# Mutations in a nanobody designed against Staphylococcus protein VraC

Target, Staphylococcus protein VraC: MQHCSNVGHSETRMLIIDEFELQAYQASFHYAENDIPPLFFARFWHVFELFQPFITLPITLVETQVTQNAPLPKQPHVQATLTLLEATKIKHFERYRFEMNVNDVLTVHHTFIKQVKL

Starting nanobody, numbered sequentially along the chain: QVQLVESGGGVVQTGDSLMLSCTVSGHISGIKTMGWFRQTPRKQREFVAAIRRSDDNTIYGNSVKGRFTVSRDNAKNMVYLRMNSLKPEDTAVYFCAVQLGPFLNPDALLLYVYWGQGTQVTVSS

The two are predicted to dock like this:
């Protein structure tokens, strides 16, 4: 299984929040102007080098868990850290789990599955 | 860096047909899946239909299967939604959206990274 050696590796990036894209997303999903929806950050996973090998794989997102312990500040830039938590082969599929931590107040866990031919 | 503009919405009667169009512009080379979603007030966006760019494979939400058809024109960078046998429950704002990766979740809302502003479809009794 490729990428097992990267488990525990992290990558930190400054994410650029486009105000017009945020406002459009808030209006589309009926969020208040001061409320940054956690799923807004799903647009950023592809900017991380740690995630690039997974963009070319036929993976399925099967779980997203969100934990938020404080409001996110409305700023044009926020720091985010992506960590590969798990890369495991389970019978007929591979499971990959990532954590994205945004500004130390928002944590998003993504679980992806790739089917494996035996 | 991708822009989506929907058109073709309007007010129609039960049983009518309507075709929505979506123009896709910008850095389109990475687009893998083009989809349609709809939303009524106070509800989550509902998956309607999607088409994969590489092979035109299509998938439909259960509530529209058999009535709606998604298609595209690669030369014009357009995606279409033909809606037949419209019902009052099809009344919604319809959104065009795209996925950049080869993910096998054409109905997964969070995998769509660029969205249009939406076009209103209203179906009268």
């Amino acid at each position: 299984m490729q990428h097992c050696s990267n488990v525990g590796h992290s990558e930190t990036r400054m994410l650029i929040i486009d105000e017009f894209e945020l406002q459009a997303y808030q209006a589309s999903f009926h969020y208040a102007e001061n409320d940054i929806p956690p799923l807004f950050f799903a647009r950023f996973w592809h900017v991380f080098e740690l995630f690039q090998p997974f963009i070319t794989l036929p993976i399925t997102l099967v779980e997203t868990q969100v934990t938020q312990n404080a409001p996110l500040p409305k700023q044009p830039h926020v720091q985010a850290t992506l960590t590969l938590l798990e890369a495991t082969k389970i019978k007929h599929f591979e499971r990959y789990r990532f954590e994205m931590n945004v500004n130390d107040v928002l944590t998003v866990h993504h679980t992806f599955i790739k089917q494996v031919k035996l | 860096q991708v822009q989506l503009v929907e058109s073709g919405g309007g007010v129609v009667q039960t049983g009518d047909s309507l075709m929505l169009s979506c123009t896709v512009s910008g850095h389109i080379s990475g687009i893998k899946t083009m989809g349609w979603f709809r939303q009524t007030p106070r509800k989550q966006r509902e998956f309607v239909a999607a088409i994969r760019r590489s092979d035109d494979n299509t998938i439909y939400g259960n509530s529209v299967k058999g009535r709606f058809t998604v298609s595209r024109d690669n030369a014009k960078n357009m995606v279409y939604l033909r809606m037949n046998s419209l019902k009052p429950e099809d009344t919604a704002v319809y959104f065009c959206a795209v996925q950049l990766g080869p993910f096998l979740n054409p109905d997964a809302l969070l995998l769509y990274v660029y969205w249009g502003q939406g076009t209103q479809v209203t179906v009268s009794s």

All structures and binding effects described here were computed rather than measured.

(1) For Pro102→Leu/Leu104→Gln, in the binder's CDR3 loop, predicted binding was higher than for the starting design. Leu102 formed a backbone hydrogen bond with target Ile55, possibly because leucine has the amide hydrogen that proline lacks. Gln104 preserved the backbone bond to target Ile59 and lay against that residue as well as Pro58. The two contributions were not separated, and the pair became the reference for the next comparison.

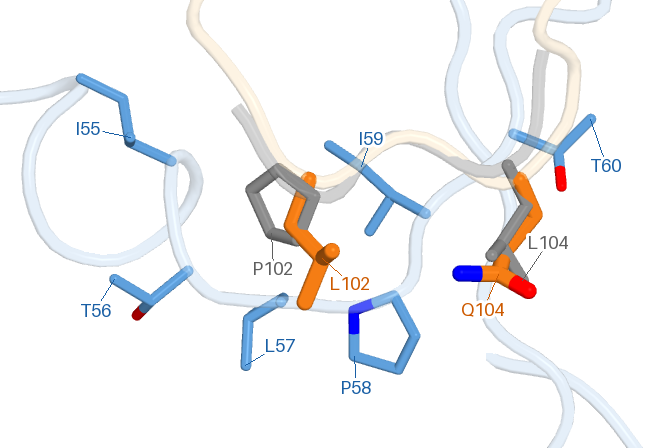
Pro102→Leu/Leu104→Gln beside target Ile55 to Thr60, with old side chains gray, new ones orange and target residues blue. Each close-up shows one of several predicted models, with close polar atoms joined by dashes; the description keeps to bonds found in a majority of the models.

(2) Asn105→Ile, in CDR3, seemed to leave predicted affinity far lower. Asn105 had rested on target Thr60 and hydrogen-bonded to the backbone of Leu61, in a strand. An isoleucine side chain cannot make that bond, a plausible cause, although the mutant could not be placed reliably on the target. The reference was retained.

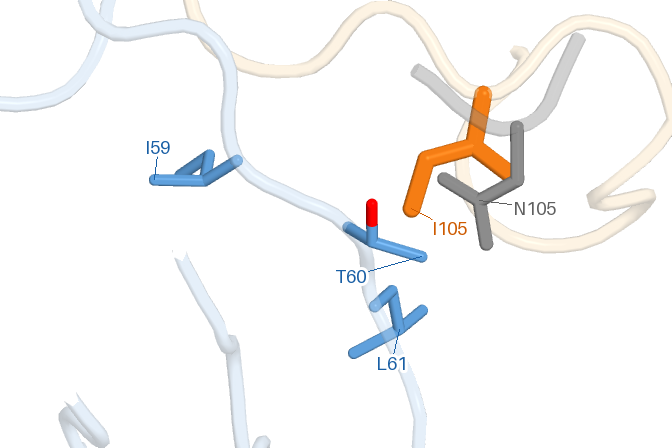
Asn105→Ile overlaid on the reference pose, near target Ile59, Thr60 and Leu61.

(3) The CDR3 pair Asn105→Leu/Leu111→Val, as modeled, appeared to impair binding severely and was not kept. Both original residues had engaged target Leu61, Asn105 by hydrogen bonding and Leu111 by packing. No dependable complex emerged, so the loss of the amide, the shorter valine or both may have been responsible.

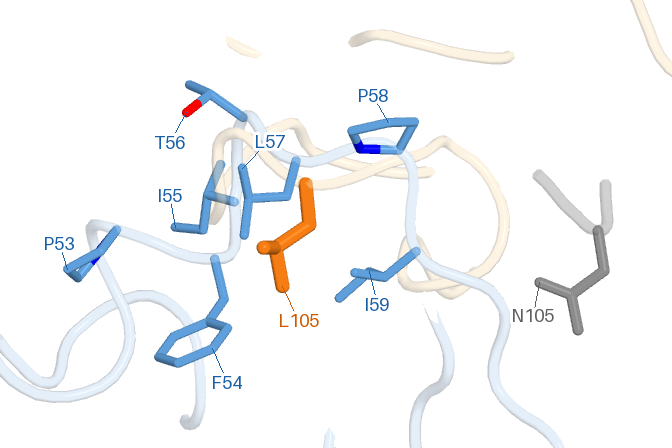
Asn105→Leu overlaid on the reference pose, with target Pro53 to Ile59.

(4) Gly101→Pro/Tyr114→Arg, also in CDR3, made the nanobody a far worse binder in the prediction. Gly101 had only grazed target Ile55, and Tyr114 had lain against target Glu21. Arginine might have complemented that acid, while proline might have restricted the loop, but the mutant's position was too uncertain to judge either. The reference stood.

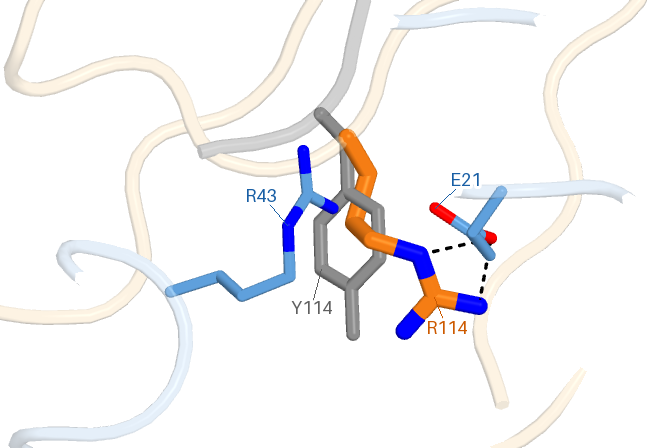
Tyr114→Arg with target Glu21 and Arg43.

(5) What Lys32→Tyr, in CDR1, did to predicted binding was strengthen it. Neither residue touched the target consistently, so direct contacts did not explain the gain. Elsewhere, binder Gln39 gained packing on target Ser28 and a hydrogen bond to its backbone, and binder Leu102 reached target Leu57, suggesting an indirect effect. This design became the reference.

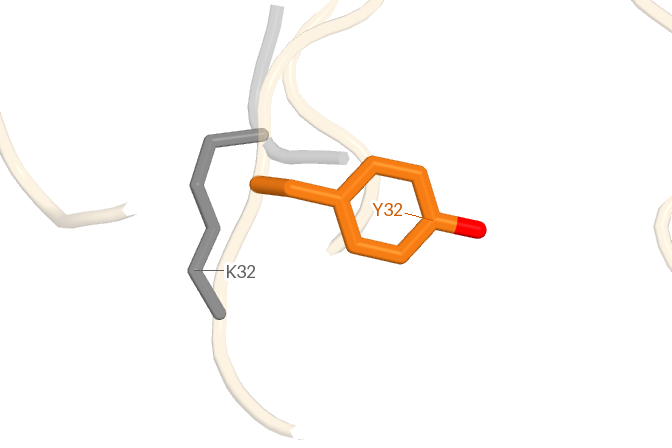
Lys32→Tyr, with no target residue near enough to be drawn.

(6) For Gly101→Leu/Leu110→Phe, in CDR3, computed binding was far lower, and neither mutation was kept. Leu101 reached target Trp45 and Ile55, where glycine had made little contact. Phe110 remained on target Leu39 and Ala42 but exchanged Thr64 for Leu61 and His110. The contacts gained in design 5 disappeared, so the added bulk may have shifted the binder unfavorably.

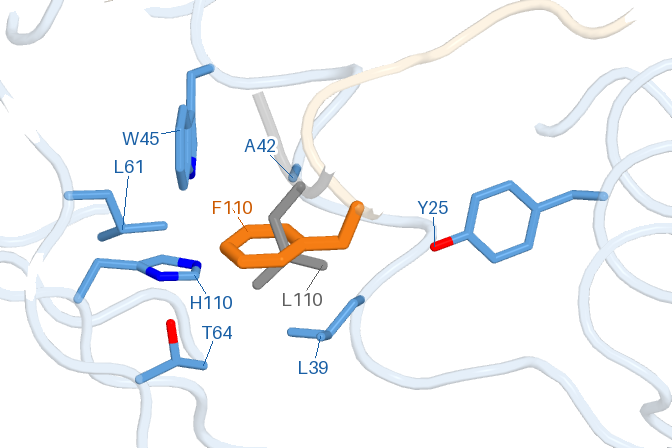
Leu110→Phe among target Leu39, Ala42, Leu61, Thr64 and His110.

(7) The CDR3 mutations Phe103→Tyr/Gln104→Leu seemed to leave modeled affinity much lower and were discarded. Phe103 had sat among target Phe51, Ile59 and Phe112, nonpolar surroundings that could penalize a hydroxyl group. Leu104 had been accommodated in the starting design, making the same backbone bond as glutamine. Tyrosine was therefore the likelier cause, though it was not tested alone and the mutant's placement was unreliable.

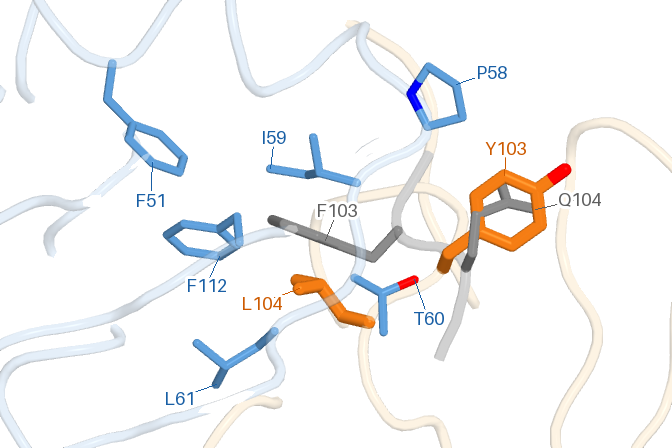
Phe103→Tyr/Gln104→Leu with target Phe51, Pro58 to Leu61, and Phe112.

(8) When Leu102→Phe/Leu111→Tyr was modeled in CDR3, it appeared to impair binding greatly. Leu102 had lain along target Thr56 and Leu57, and Leu111 against target Leu61. One or both sites may have lacked room for an aromatic ring, but there was no trustworthy structure to confirm this. The reference was unchanged.

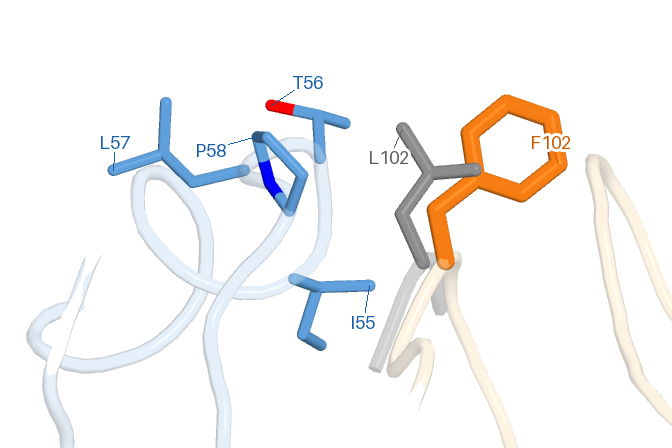
Leu102→Phe overlaid on the reference pose, beside target Ile55 to Pro58.

(9) With Leu109→Tyr, in CDR3, the nanobody was predicted to bind about as well as the reference. Both side chains leaned on Phe29 in a target helix, suggesting that either an aliphatic or an aromatic surface could serve there. Leu109 was retained.

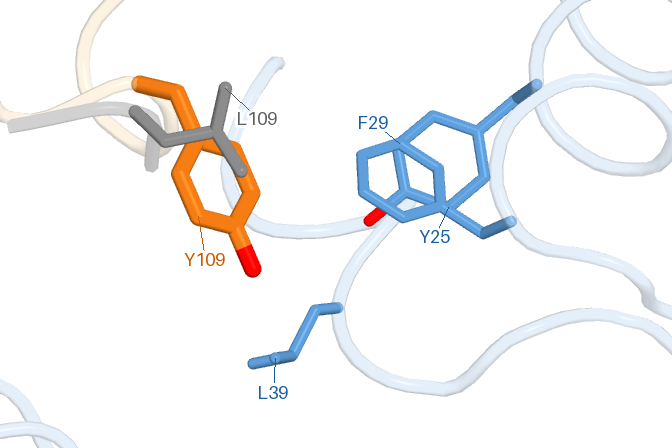
Leu109→Tyr with target Tyr25, Phe29 and Leu39.

(10) Gly30→Arg, in CDR1, left computed binding essentially as it was and was not adopted. Glycine had made no stable contact, and arginine only brushed target His46. Binder Tyr32 gained packing on target Ile55, perhaps offset by the packing that binder Gln39 and Val113 lost on target Ser28 and His46, respectively.

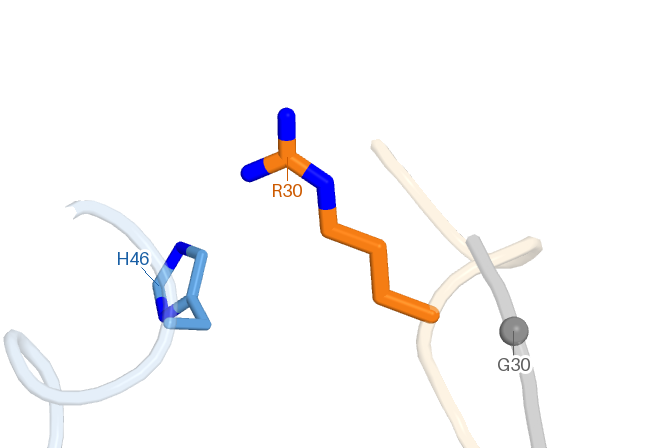
Gly30→Arg near target His46, with the earlier binder overlaid on the new pose.

(11) For Gly30→Arg/Ala108→Leu, predicted binding was higher. Neither original residue had held a steady contact. Arg30 now hydrogen-bonded to target Gln52 and the backbone of His46, while Leu108, in CDR3, settled against target Leu61. Binder Phe103 and Leu110 also gained contact with target Trp45 and Leu61, respectively. Since arginine alone had been neutral, the gain probably depended on Leu108 covering nonpolar surface, with or without help from Arg30. Both entered the reference.

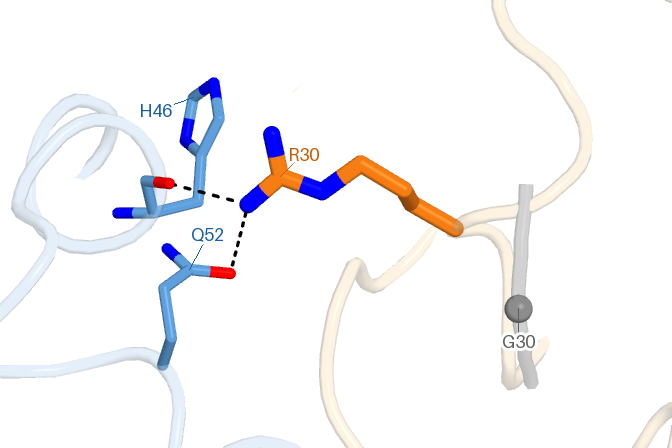
Gly30→Arg with target His46 and Gln52.

(12) Leu102→Gly, in CDR3, seemed to lower the expected affinity and was not kept. Glycine preserved the backbone bond to target Ile55 but lost the one to Ile59, along with leucine's packing on Thr56, Leu57 and Pro58. A side chain here probably helped seat CDR3 against this target loop.

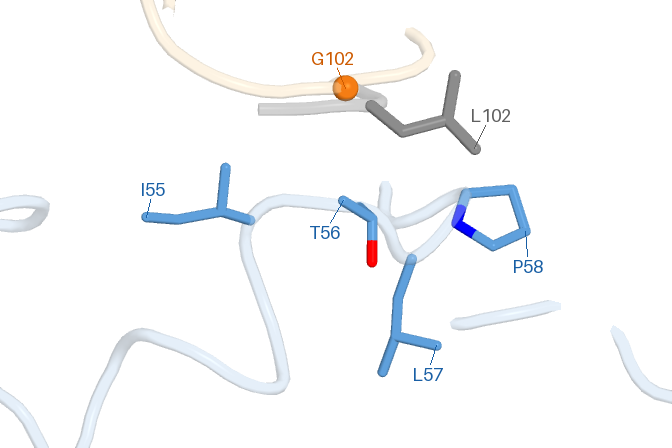
Leu102→Gly beside target Ile55 to Pro58.

(13) Modeling of Asn105→Phe, in CDR3, indicated severely impaired binding, and the reference stood. As with isoleucine and leucine at this position, no convincing bound arrangement was found. All three side chains lacked the means to hydrogen-bond to the backbone of target Leu61, which pointed to that bond as an anchor.

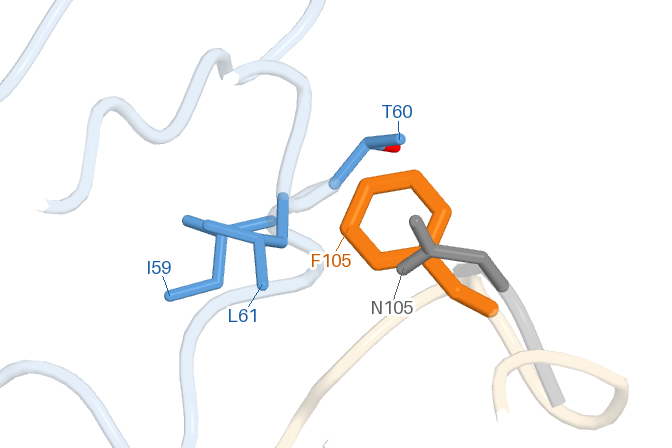
Asn105→Phe overlaid on the reference pose, near target Ile59, Thr60 and Leu61.

(14) Arg30→Asn, in CDR1, made little difference to how the nanobody was predicted to bind. The shorter asparagine lost the hydrogen bonds to target His46 and Gln52 and merely skimmed Gln52 and Ile55. Those bonds thus seemed to contribute little, consistent with Leu108 mattering more in design 11. Arg30 stayed in the reference.

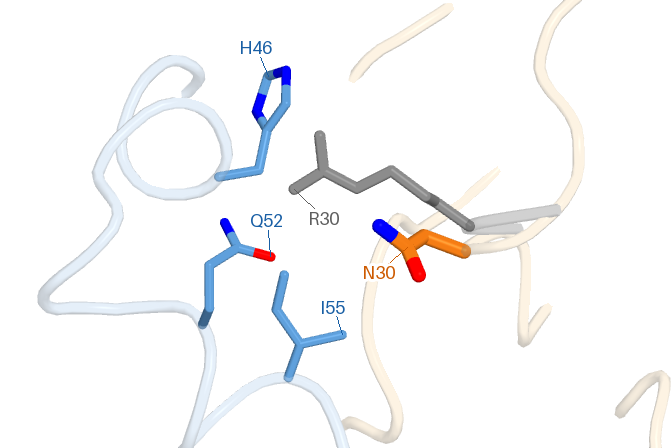
Arg30→Asn with target His46, Gln52 and Ile55.

(15) The computed effect of Leu102→Asn/Leu110→Glu, in CDR3, was to strengthen binding, and both mutations were kept. Asn102 gave up contact with target Pro58 and Ile59 but held on to Ile55, Thr56 and Leu57, adding a hydrogen bond to the Thr56 backbone. Glu110 lost target Ala42 but still lay against Leu39, Leu61 and Thr64, and it hydrogen-bonded to target Thr64 and His110. Each side chain appeared to find polar partners while preserving much of leucine's packing, though neither was tested alone.

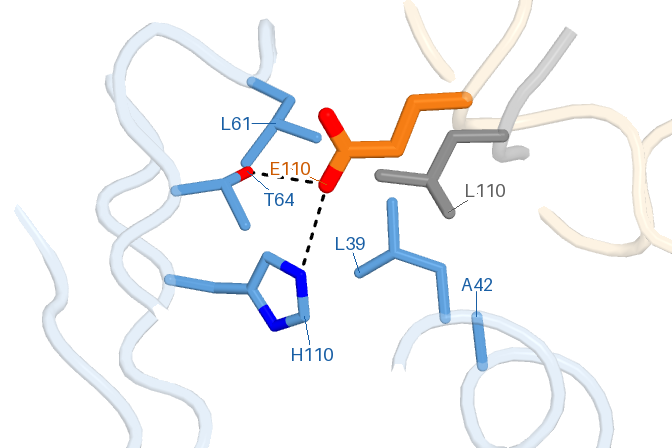
Leu110→Glu among target Leu39, Ala42, Leu61, Thr64 and His110.

Design 15 was the best overall, with a confidently modeled interface and far better predicted binding than the starting nanobody. It carried Gly30→Arg/Lys32→Tyr/Pro102→Asn/Leu104→Gln/Ala108→Leu/Leu110→Glu.

Final nanobody: QVQLVESGGGVVQTGDSLMLSCTVSGHISRIYTMGWFRQTPRKQREFVAAIRRSDDNTIYGNSVKGRFTVSRDNAKNMVYLRMNSLKPEDTAVYFCAVQLGNFQNPDLLELYVYWGQGTQVTVSS

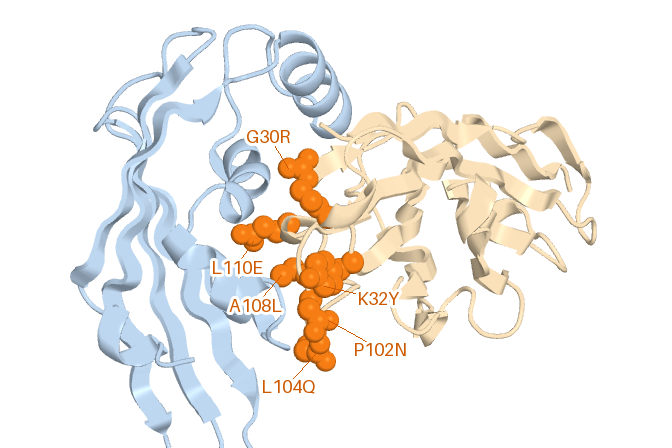
The final complex, with the target pale blue, the binder pale orange and side chains that differ from the start as orange spheres.

The predictions favored an interface carried mainly by CDR3, with binder residues 102 to 105 running along target Ile55 to Leu61 and hydrogen-bonding to its backbone. This stretch did best with a medium-sized side chain at 102 (asparagine or leucine), phenylalanine at 103 among nonpolar target residues, glutamine at 104 and, most clearly, asparagine at 105. Further along, the favored binder had leucines at 108 and 111 against target Leu61, and glutamate at 110 within reach of target Thr64 and His110. Binder position 109 accepted leucine or tyrosine against target Phe29, while Val113, Tyr114 and the framework residues Arg45 and Trp115 met the target's helices. In CDR1, tyrosine was preferred to lysine at 32, and position 30 was tolerant.

The predictions argued against hydrophobic replacements for binder Asn105 and against glycine at 102. With less certainty, because each was tried only alongside another mutation, they also disfavored proline or leucine at 101, aromatic rings at 102, 110 or 111, tyrosine at 103, valine at 111 and arginine at 114.